Designing a minibinder for a Mycoplasmopsis cynos DUF3800 protein

The target is a DUF3800 domain-containing protein from Mycoplasmopsis cynos.

Target sequence: MNFKKRRDGDNAFIHILRWIGVFDKKHNNFYVISGYIFLNQSEISKAVAKYDSIEKDIRKIKKIPNKQEIKASFLRRDFKSKRRLLNSLNNYTKFAIIIKLQEVIEEIYDHKRDKQRFQDYAFSRGIKEVLLKLKNNKILNLDEIENITVNFDNRPIASSGKYDLKTSLLKELRGGKFNINWDWFIPGILKNLKNIKLNYLNSKNNYLIRASDIVANWVWYKALSKPSLEDLKDNQTLYIIKLP

Starting binder: SDNEFNGALDIIFFLREKAKELGDIKIADKLIKIFRRLLKAADEGNYEEILEELKKIRKELEKQ

Backbone model:
Amino acid sequence: MNFKKRRDGDNAFIHILRWIGVFDKKHNNFYVISGYIFLNQSEISKAVAKYDSIEKDIRKIKKIPNKQEIKASFLRRDFKSKRRLLNSLNNYTKFAIIIKLQEVIEEIYDHKRDKQRFQDYAFSRGIKEVLLKLKNNKILNLDEIENITVNFDNRPIASSGKYDLKTSLLKELRGGKFNINWDWFIPGILKNLKNIKLNYLNSKNNYLIRASDIVANWVWYKALSKPSLEDLKDNQTLYIIKLP
Amino acid sequence: SDNEFNGALDIIFFLREKAKELGDIKIADKLIKIFRRLLKAADEGNYEEILEELKKIRKELEKQ
Repeated sequence: MNFKKRRDGDNAFIHILRWIGVFDKKHNNFYVISGYIFLNQSEISKAVAKYDSIEKDIRKIKKIPNKQEIKASFLRRDFKSKRRLLNSLNNYTKFAIIIKLQEVIEEIYDHKRDKQRFQDYAFSRGIKEVLLKLKNNKILNLDEIENITVNFDNRPIASSGKYDLKTSLLKELRGGKFNINWDWFIPGILKNLKNIKLNYLNSKNNYLIRASDIVANWVWYKALSKPSLEDLKDNQTLYIIKLP
Repeated sequence: SDNEFNGALDIIFFLREKAKELGDIKIADKLIKIFRRLLKAADEGNYEEILEELKKIRKELEKQ
């Protein structure tokens, strides 16, 4: 696959992300963040068309009203329909960041601020690891990435006033992490990155947010069925990040 | 700062995995205790003591 670059210095690198589960070790063993990575608008448009086609067919077959959103929670145990939706985008790059909640200290769960701080850390580190895997598999040239757009579902990822997700992503991906009291520098990976744009979207209005929901749901069921996570391995189009 | 929090947490998880690979349960448990202290350090904006401890643990694990 050849990477494409816009000539006016803009590279659009669009992420569509979905969270599943409650971030609370008393209720869940895992928390899953999933999405798709696209390198240009043409790929996005093609993916939307494929997903829309399958979603419309499922509506017709199951007599689902047009105003009813088709999400994993609505489909429940209709694994056939879920598989059809997942397979419609089988050739597109997708990822899952799996947080093993039992391996995170209890104190993180005591306060909303600490939950959000850890979730933002996990997302930032997870995205960095996904991008590195894509580089290592020669799918992505990291030096060509100048702009990243991240489209979140309409769940708040509010910083606590001491933590800003956009700033954290820029430091993780471009600037690196450095501590002058510690001779350890953790370098950034996107040396030409100019800007990160964060959008908060409603899943009923976005096909790829709904598609990401299906990926997250599939991964979450896999994790539940085999908590060792041994069945969740990378392949050509799916990249798994296990955290901590 | 956020950079120091994330950096410290990366180091804690990296060293804990290393300690577990080496079978050093004492160091793995110590790193969990340092994680608890990191939350308080983040509230106060002072990471110096934690990072010095992580540096010592890194050197200890490298000797094994």

All structures and outcomes here are computational predictions of the binding interface, not measurements.

Q: In the binder's first helix, F5 rests against target R117, while G7 only grazes target K177 and I186. What does F5Y/G7V do?

A: It is predicted to stabilize the complex, so this variant becomes the baseline, the design on which further replacements are made. Y5 stays against R117, V7 packs against K177, and binder F35 gains contact with target V104. Valine may fill space that glycine leaves empty, but neither replacement is tested alone.

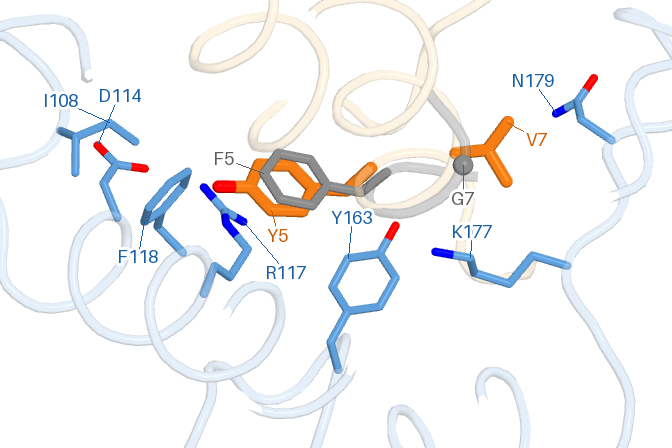
F5Y/G7V near target R117 and K177, with old side chains gray, new ones orange and target residues blue. The close-ups each come from a single predicted structure, whose polar contacts are dashed; a bond that most other predictions lack is treated as absent in the text.

Q: Binder D2 brushes target Y163 and K171, and L51, in the third helix, lies against target W182. How does D2Q/L51E fare?

A: The pair is computed to be highly unfavorable, and the baseline stands. No reliable bound arrangement emerges. A charge in place of the leucine beside tryptophan could be costly, though the two effects cannot be separated here.

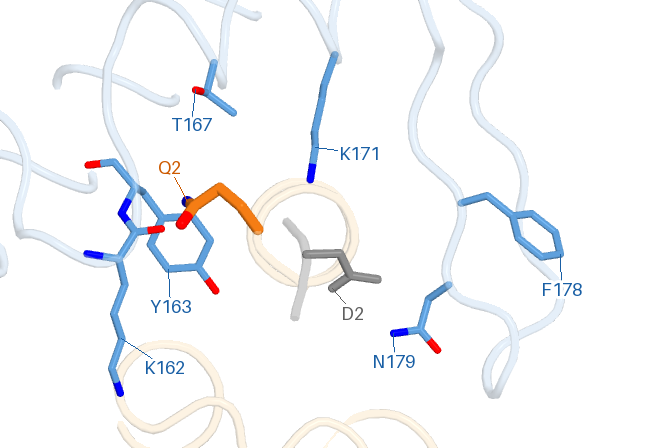
D2Q, overlaid on the earlier design's pose, near target Y163 and K171.

Q: R36, in the binder's second helix, touches target I105 and forms a salt bridge with target E107. What if it changes along with the lightly engaged D2, in D2Q/R36G?

A: This variant is predicted to be severely damaging and is dropped. The binder cannot be placed with confidence. Loss of the salt bridge is a plausible cause, but again two residues change at once.

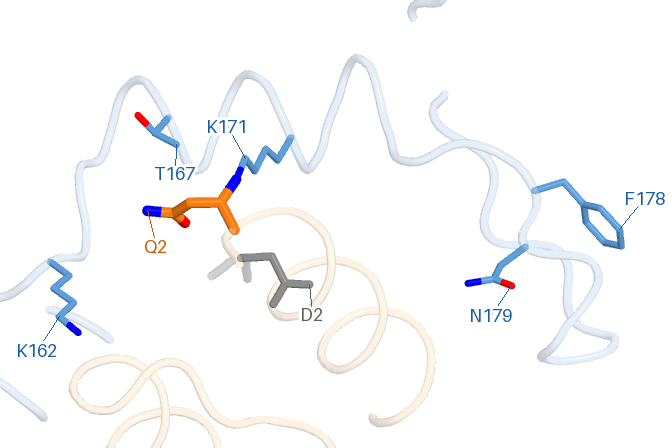
D2Q with target K162, T167 and K171.

Q: What about R36G alone, which leaves D2 intact and replaces the arginine beside target I105 and E107?

A: It is predicted to destabilize the complex greatly, leaving no dependable pose, and is not kept. R36G is therefore enough to account for the previous result. Glycine offers neither charge pairing nor side-chain packing, and its flexibility may also loosen the helix.

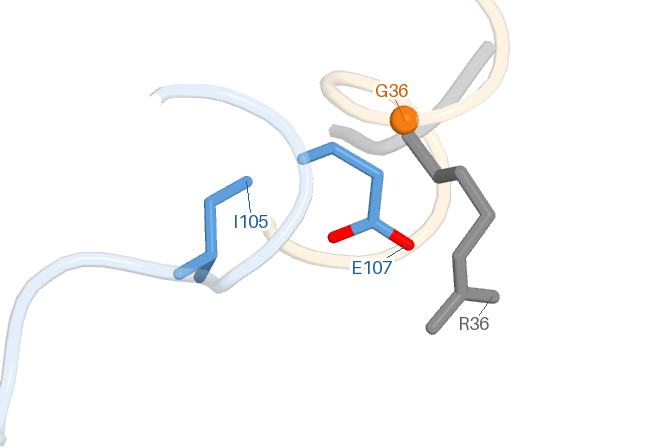
R36G beside target I105 and E107.

Q: N6, in the binder's first helix, sits against target Y121 and hydrogen-bonds to target S168. What follows from N6E?

A: The computed effect is strongly unfavorable, so asparagine stays. There is no trustworthy pose to inspect. Glutamate cannot donate a side-chain hydrogen bond as asparagine can, and nearby target D120 and E172 may repel it.

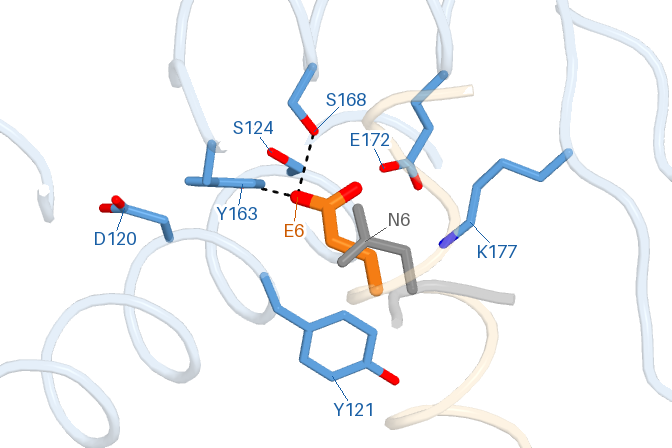
N6E among target D120, Y121, S168 and E172.

Q: In the binder's second helix, A42 grazes target R117, while D43 forms salt bridges with target R113 and R117 despite lying near target D114. What does A42L/D43P do?

A: Heavy damage is predicted, with no credible placement of the binder, and the baseline is unchanged. Proline removes the charge and probably disturbs the helix. The larger leucine's share is unknown.

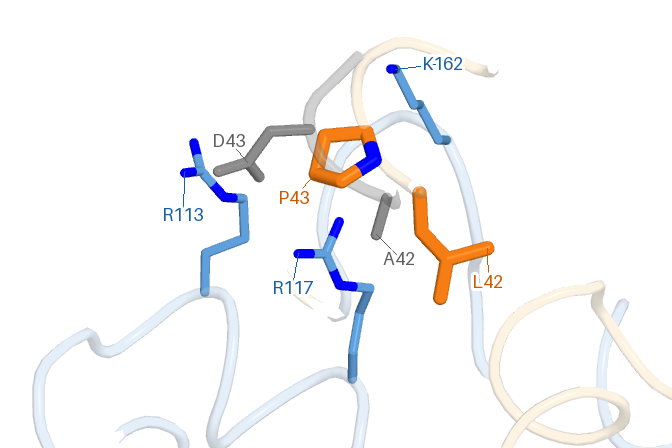
A42L/D43P, overlaid on the earlier design's pose, near target R113 and R117.

Q: Binder F35, in the second helix, nestles among target V104, I105, I108 and F118, and R58, in the third, leans on target W184. How does F35L/R58E compare?

A: It is computed to be far less favorable and is set aside. L35 retains only I105, whereas E58 touches W184 and target F185. Binder D10 switches its salt bridge from target K177 to R125, and binder V7 and L39 lose some packing. Leucine may be too small for this hydrophobic patch, although the charge reversal at 58 could contribute.

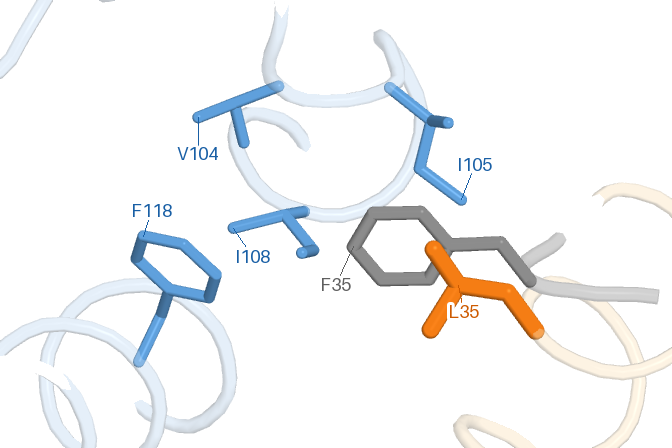
F35L among target V104, I105, I108 and F118.

Q: In the first helix, binder D10 hydrogen-bonds to target Y121, touches I186 and pairs with K177, with the target's acidic E172 close by. What is the effect of D10V?

A: A large destabilization is predicted, with no well-defined pose, so D10 remains. The hydrogen bond and salt bridge, which valine cannot make, seem to outweigh any repulsion from E172.

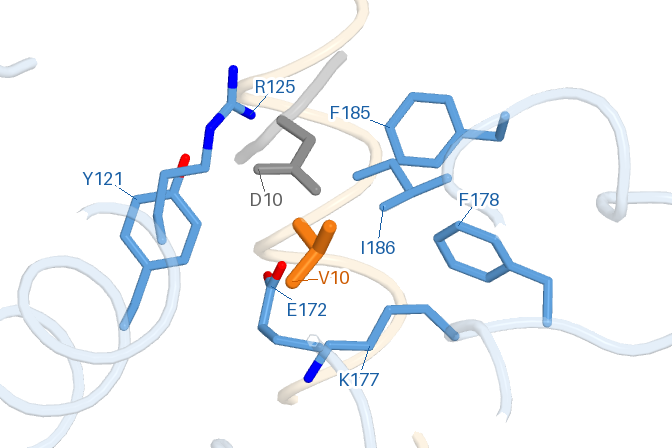
D10V near target Y121, E172, K177 and I186.

Q: Binder N3, in the first helix, touches target K171, and L39, in the second, contacts target I105, E107, I108 and D114. What happens with N3Y/L39I?

A: The variant is predicted to be advantageous and becomes the baseline. Y3 spreads over target K171, E172 and K177 and hydrogen-bonds to the K177 backbone, while I39 keeps only E107 and I108. Binder D2 gains a hydrogen bond to the target D164 backbone, D10 a salt bridge with target R125, and A42 packing against target R117, though F35 loses target V104. Tyrosine's broader reach may explain the gain, but its part is not isolated.

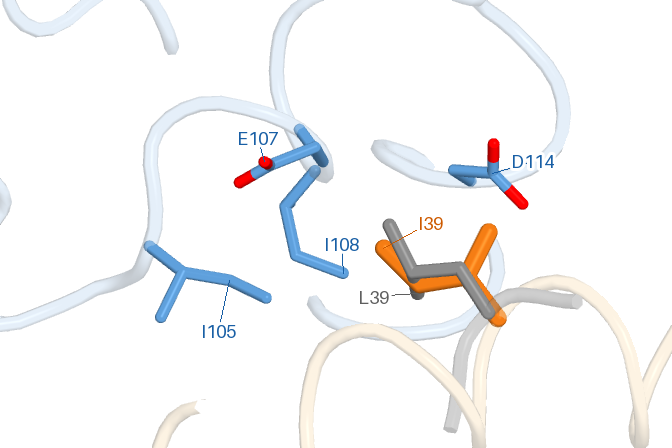
L39I beside target I105, E107, I108 and D114.

Q: Binder D2 now lies against target Y163 and hydrogen-bonds to the backbone of target D164. What does D2Q do by itself?

A: It is computed to be favorable and joins the baseline. Q2 hydrogen-bonds to the backbone of target R117 and touches Y163 and S168. Binder Y3, V7 and R58 gain contacts with target S168, F178 and W184 respectively, while N6 loses its hydrogen bond to S168. A longer, neutral amide may suit a site near target D120 and D164. This suggests that L51E drove the damage in D2Q/L51E, although the baseline has since changed.

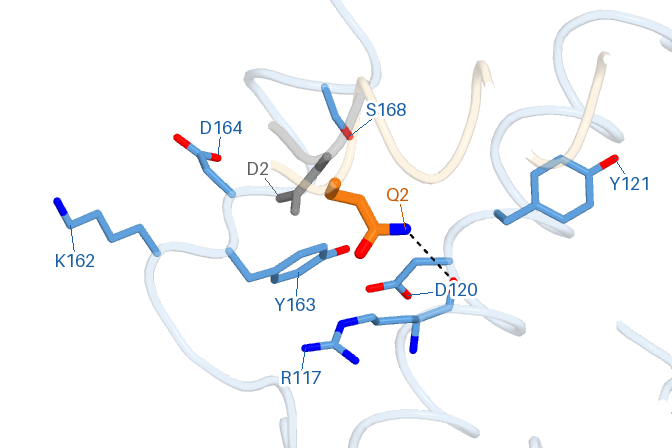
D2Q among target R117, Y163, D164 and S168.

Q: In the binder's first helix, L9 meets target F118 and Y121, and in the third, L51 meets target W182. How does L9Y/L51M fare?

A: It is predicted to destabilize the complex and is not carried forward. Y9 keeps the same partners and M51 adds target N179, but binder F13 loses F118 and Y121, and Q2 loses target Y163. The bulkier tyrosine may crowd F13, a helical turn away, though methionine could share the blame.

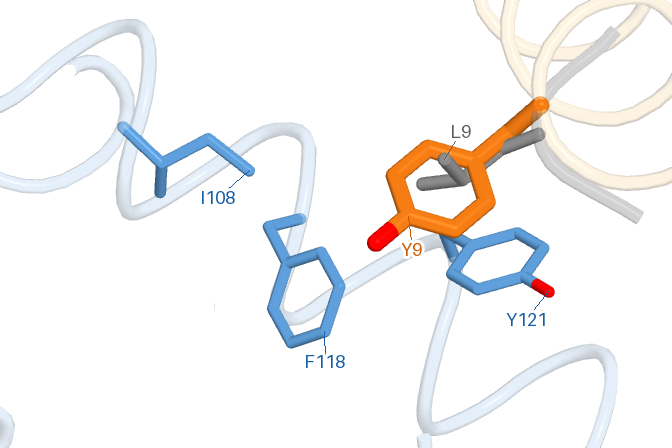
L9Y with target I108, F118 and Y121.

Q: Binder F13 contacts target F118, Y121 and P244, while I39 contacts target E107 and I108. What comes of F13L/I39F?

A: The computed result is unfavorable, and the baseline holds. L13 reaches only Y121. F39 adds target I105 and D114, but binder F35 loses F118. Extra bulk at 39 apparently does not make up for the lost aromatic packing, and may itself disturb it.

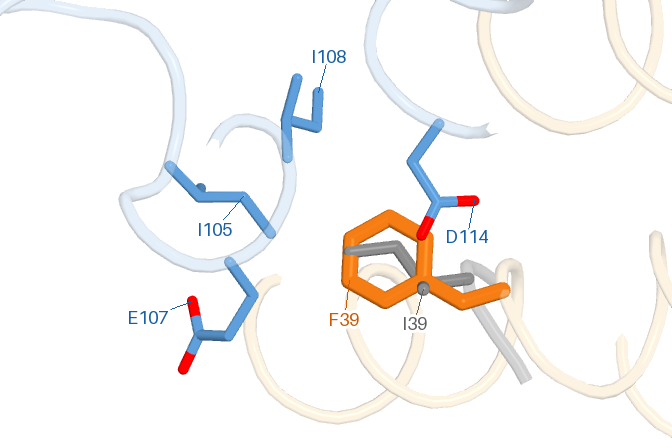
I39F beside target I105, E107, I108 and D114.

Q: Binder Q2 hydrogen-bonds to the target R117 backbone and touches target Y163 and S168, and D43 pairs with target R113 and R117. What does Q2M/D43E do?

A: It is predicted to be very damaging and is discarded. M2 lies against target R117, D120 and Y121 without the hydrogen bond, and E43 pairs only with R113. Binder Y3, Y5 and F35 also lose packing. Either lost polar interaction could matter, and keeping a charge need not preserve its geometry.

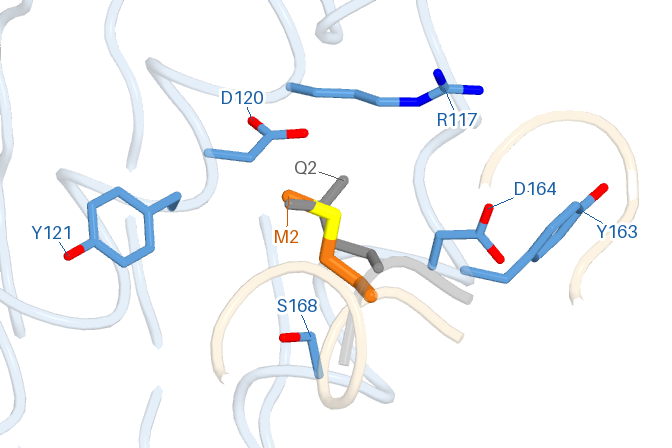
Q2M near target R117, D120, Y121 and Y163.

Q: What if only the aspartate facing target R113 and R117 changes, in D43L?

A: The complex is predicted to be much less stable, with no convincing pose, so D43 is retained. Leucine suits helices, which points to the missing salt bridges as the likely cause.

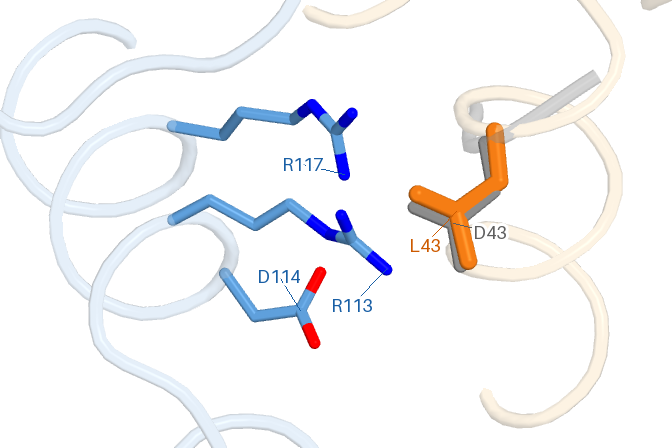
D43L, overlaid on the earlier design's pose, near target R113, D114 and R117.

Q: Binder D43 pairs with those same arginines, and L54, in the third helix, rests on target W182. How does D43W/L54V turn out?

A: It is computed to be strongly unfavorable and is not adopted. The binder shifts, placing W43 against target I105, E107 and I108, while V54 still touches W182. Binder Q2 loses its hydrogen bond to R117 and its contacts with Y163 and S168. Removing the acidic anchor probably permits the shift, though L54V is not tested separately.

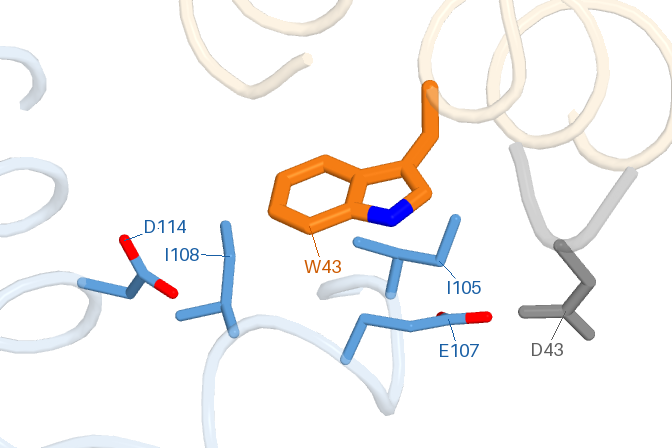
D43W, with the old binder overlaid on the new pose, near target I105, E107 and I108.

The best design overall carries D2Q/N3Y/F5Y/G7V/L39I. It is predicted to form a far more stable complex than the starting binder, with a confidently modelled interface.

Final binder: SQYEYNVALDIIFFLREKAKELGDIKIADKLIKIFRRLIKAADEGNYEEILEELKKIRKELEKQ

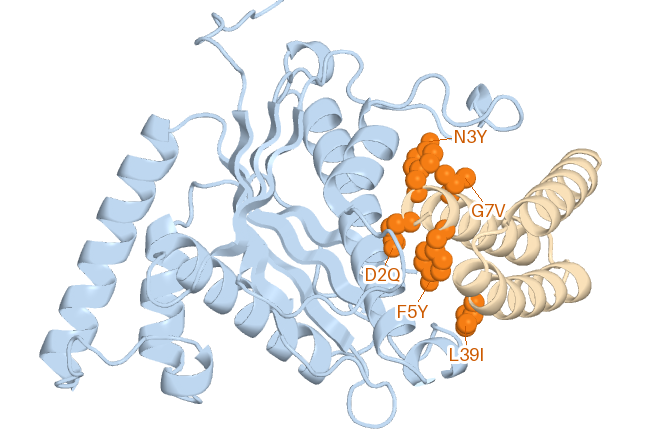
The whole final complex, with the target pale blue, the binder pale orange and side chains that differ from the start as orange spheres.

The predictions favor a binder with well-placed polar anchors: R36 for target E107, D43 for target R113 and R117, and D10 for target Y121 and R125. They also favor neutral amides at binder positions 2 and 6, which in the final model hydrogen-bond to the target's R117 backbone and E172 respectively.

For packing, the evidence comes from paired replacements and is less direct. It favors binder F13 and F35, with L9 alongside, over the target surface formed by I105, I108, F118 and Y121, and leucines at 51 and 54 against target W182, with R58 on W184. Tyrosines at 3 and 5, valine at 7 and isoleucine at 39 belong to favorable pairs.

The predictions argue against stripping the charge from binder positions 10, 36 or 43, or placing an acid at 6. More tentatively, they discourage an acid at 51, a longer acid at 43, smaller side chains at 13 and 35, and aromatic bulk at 9 or 39.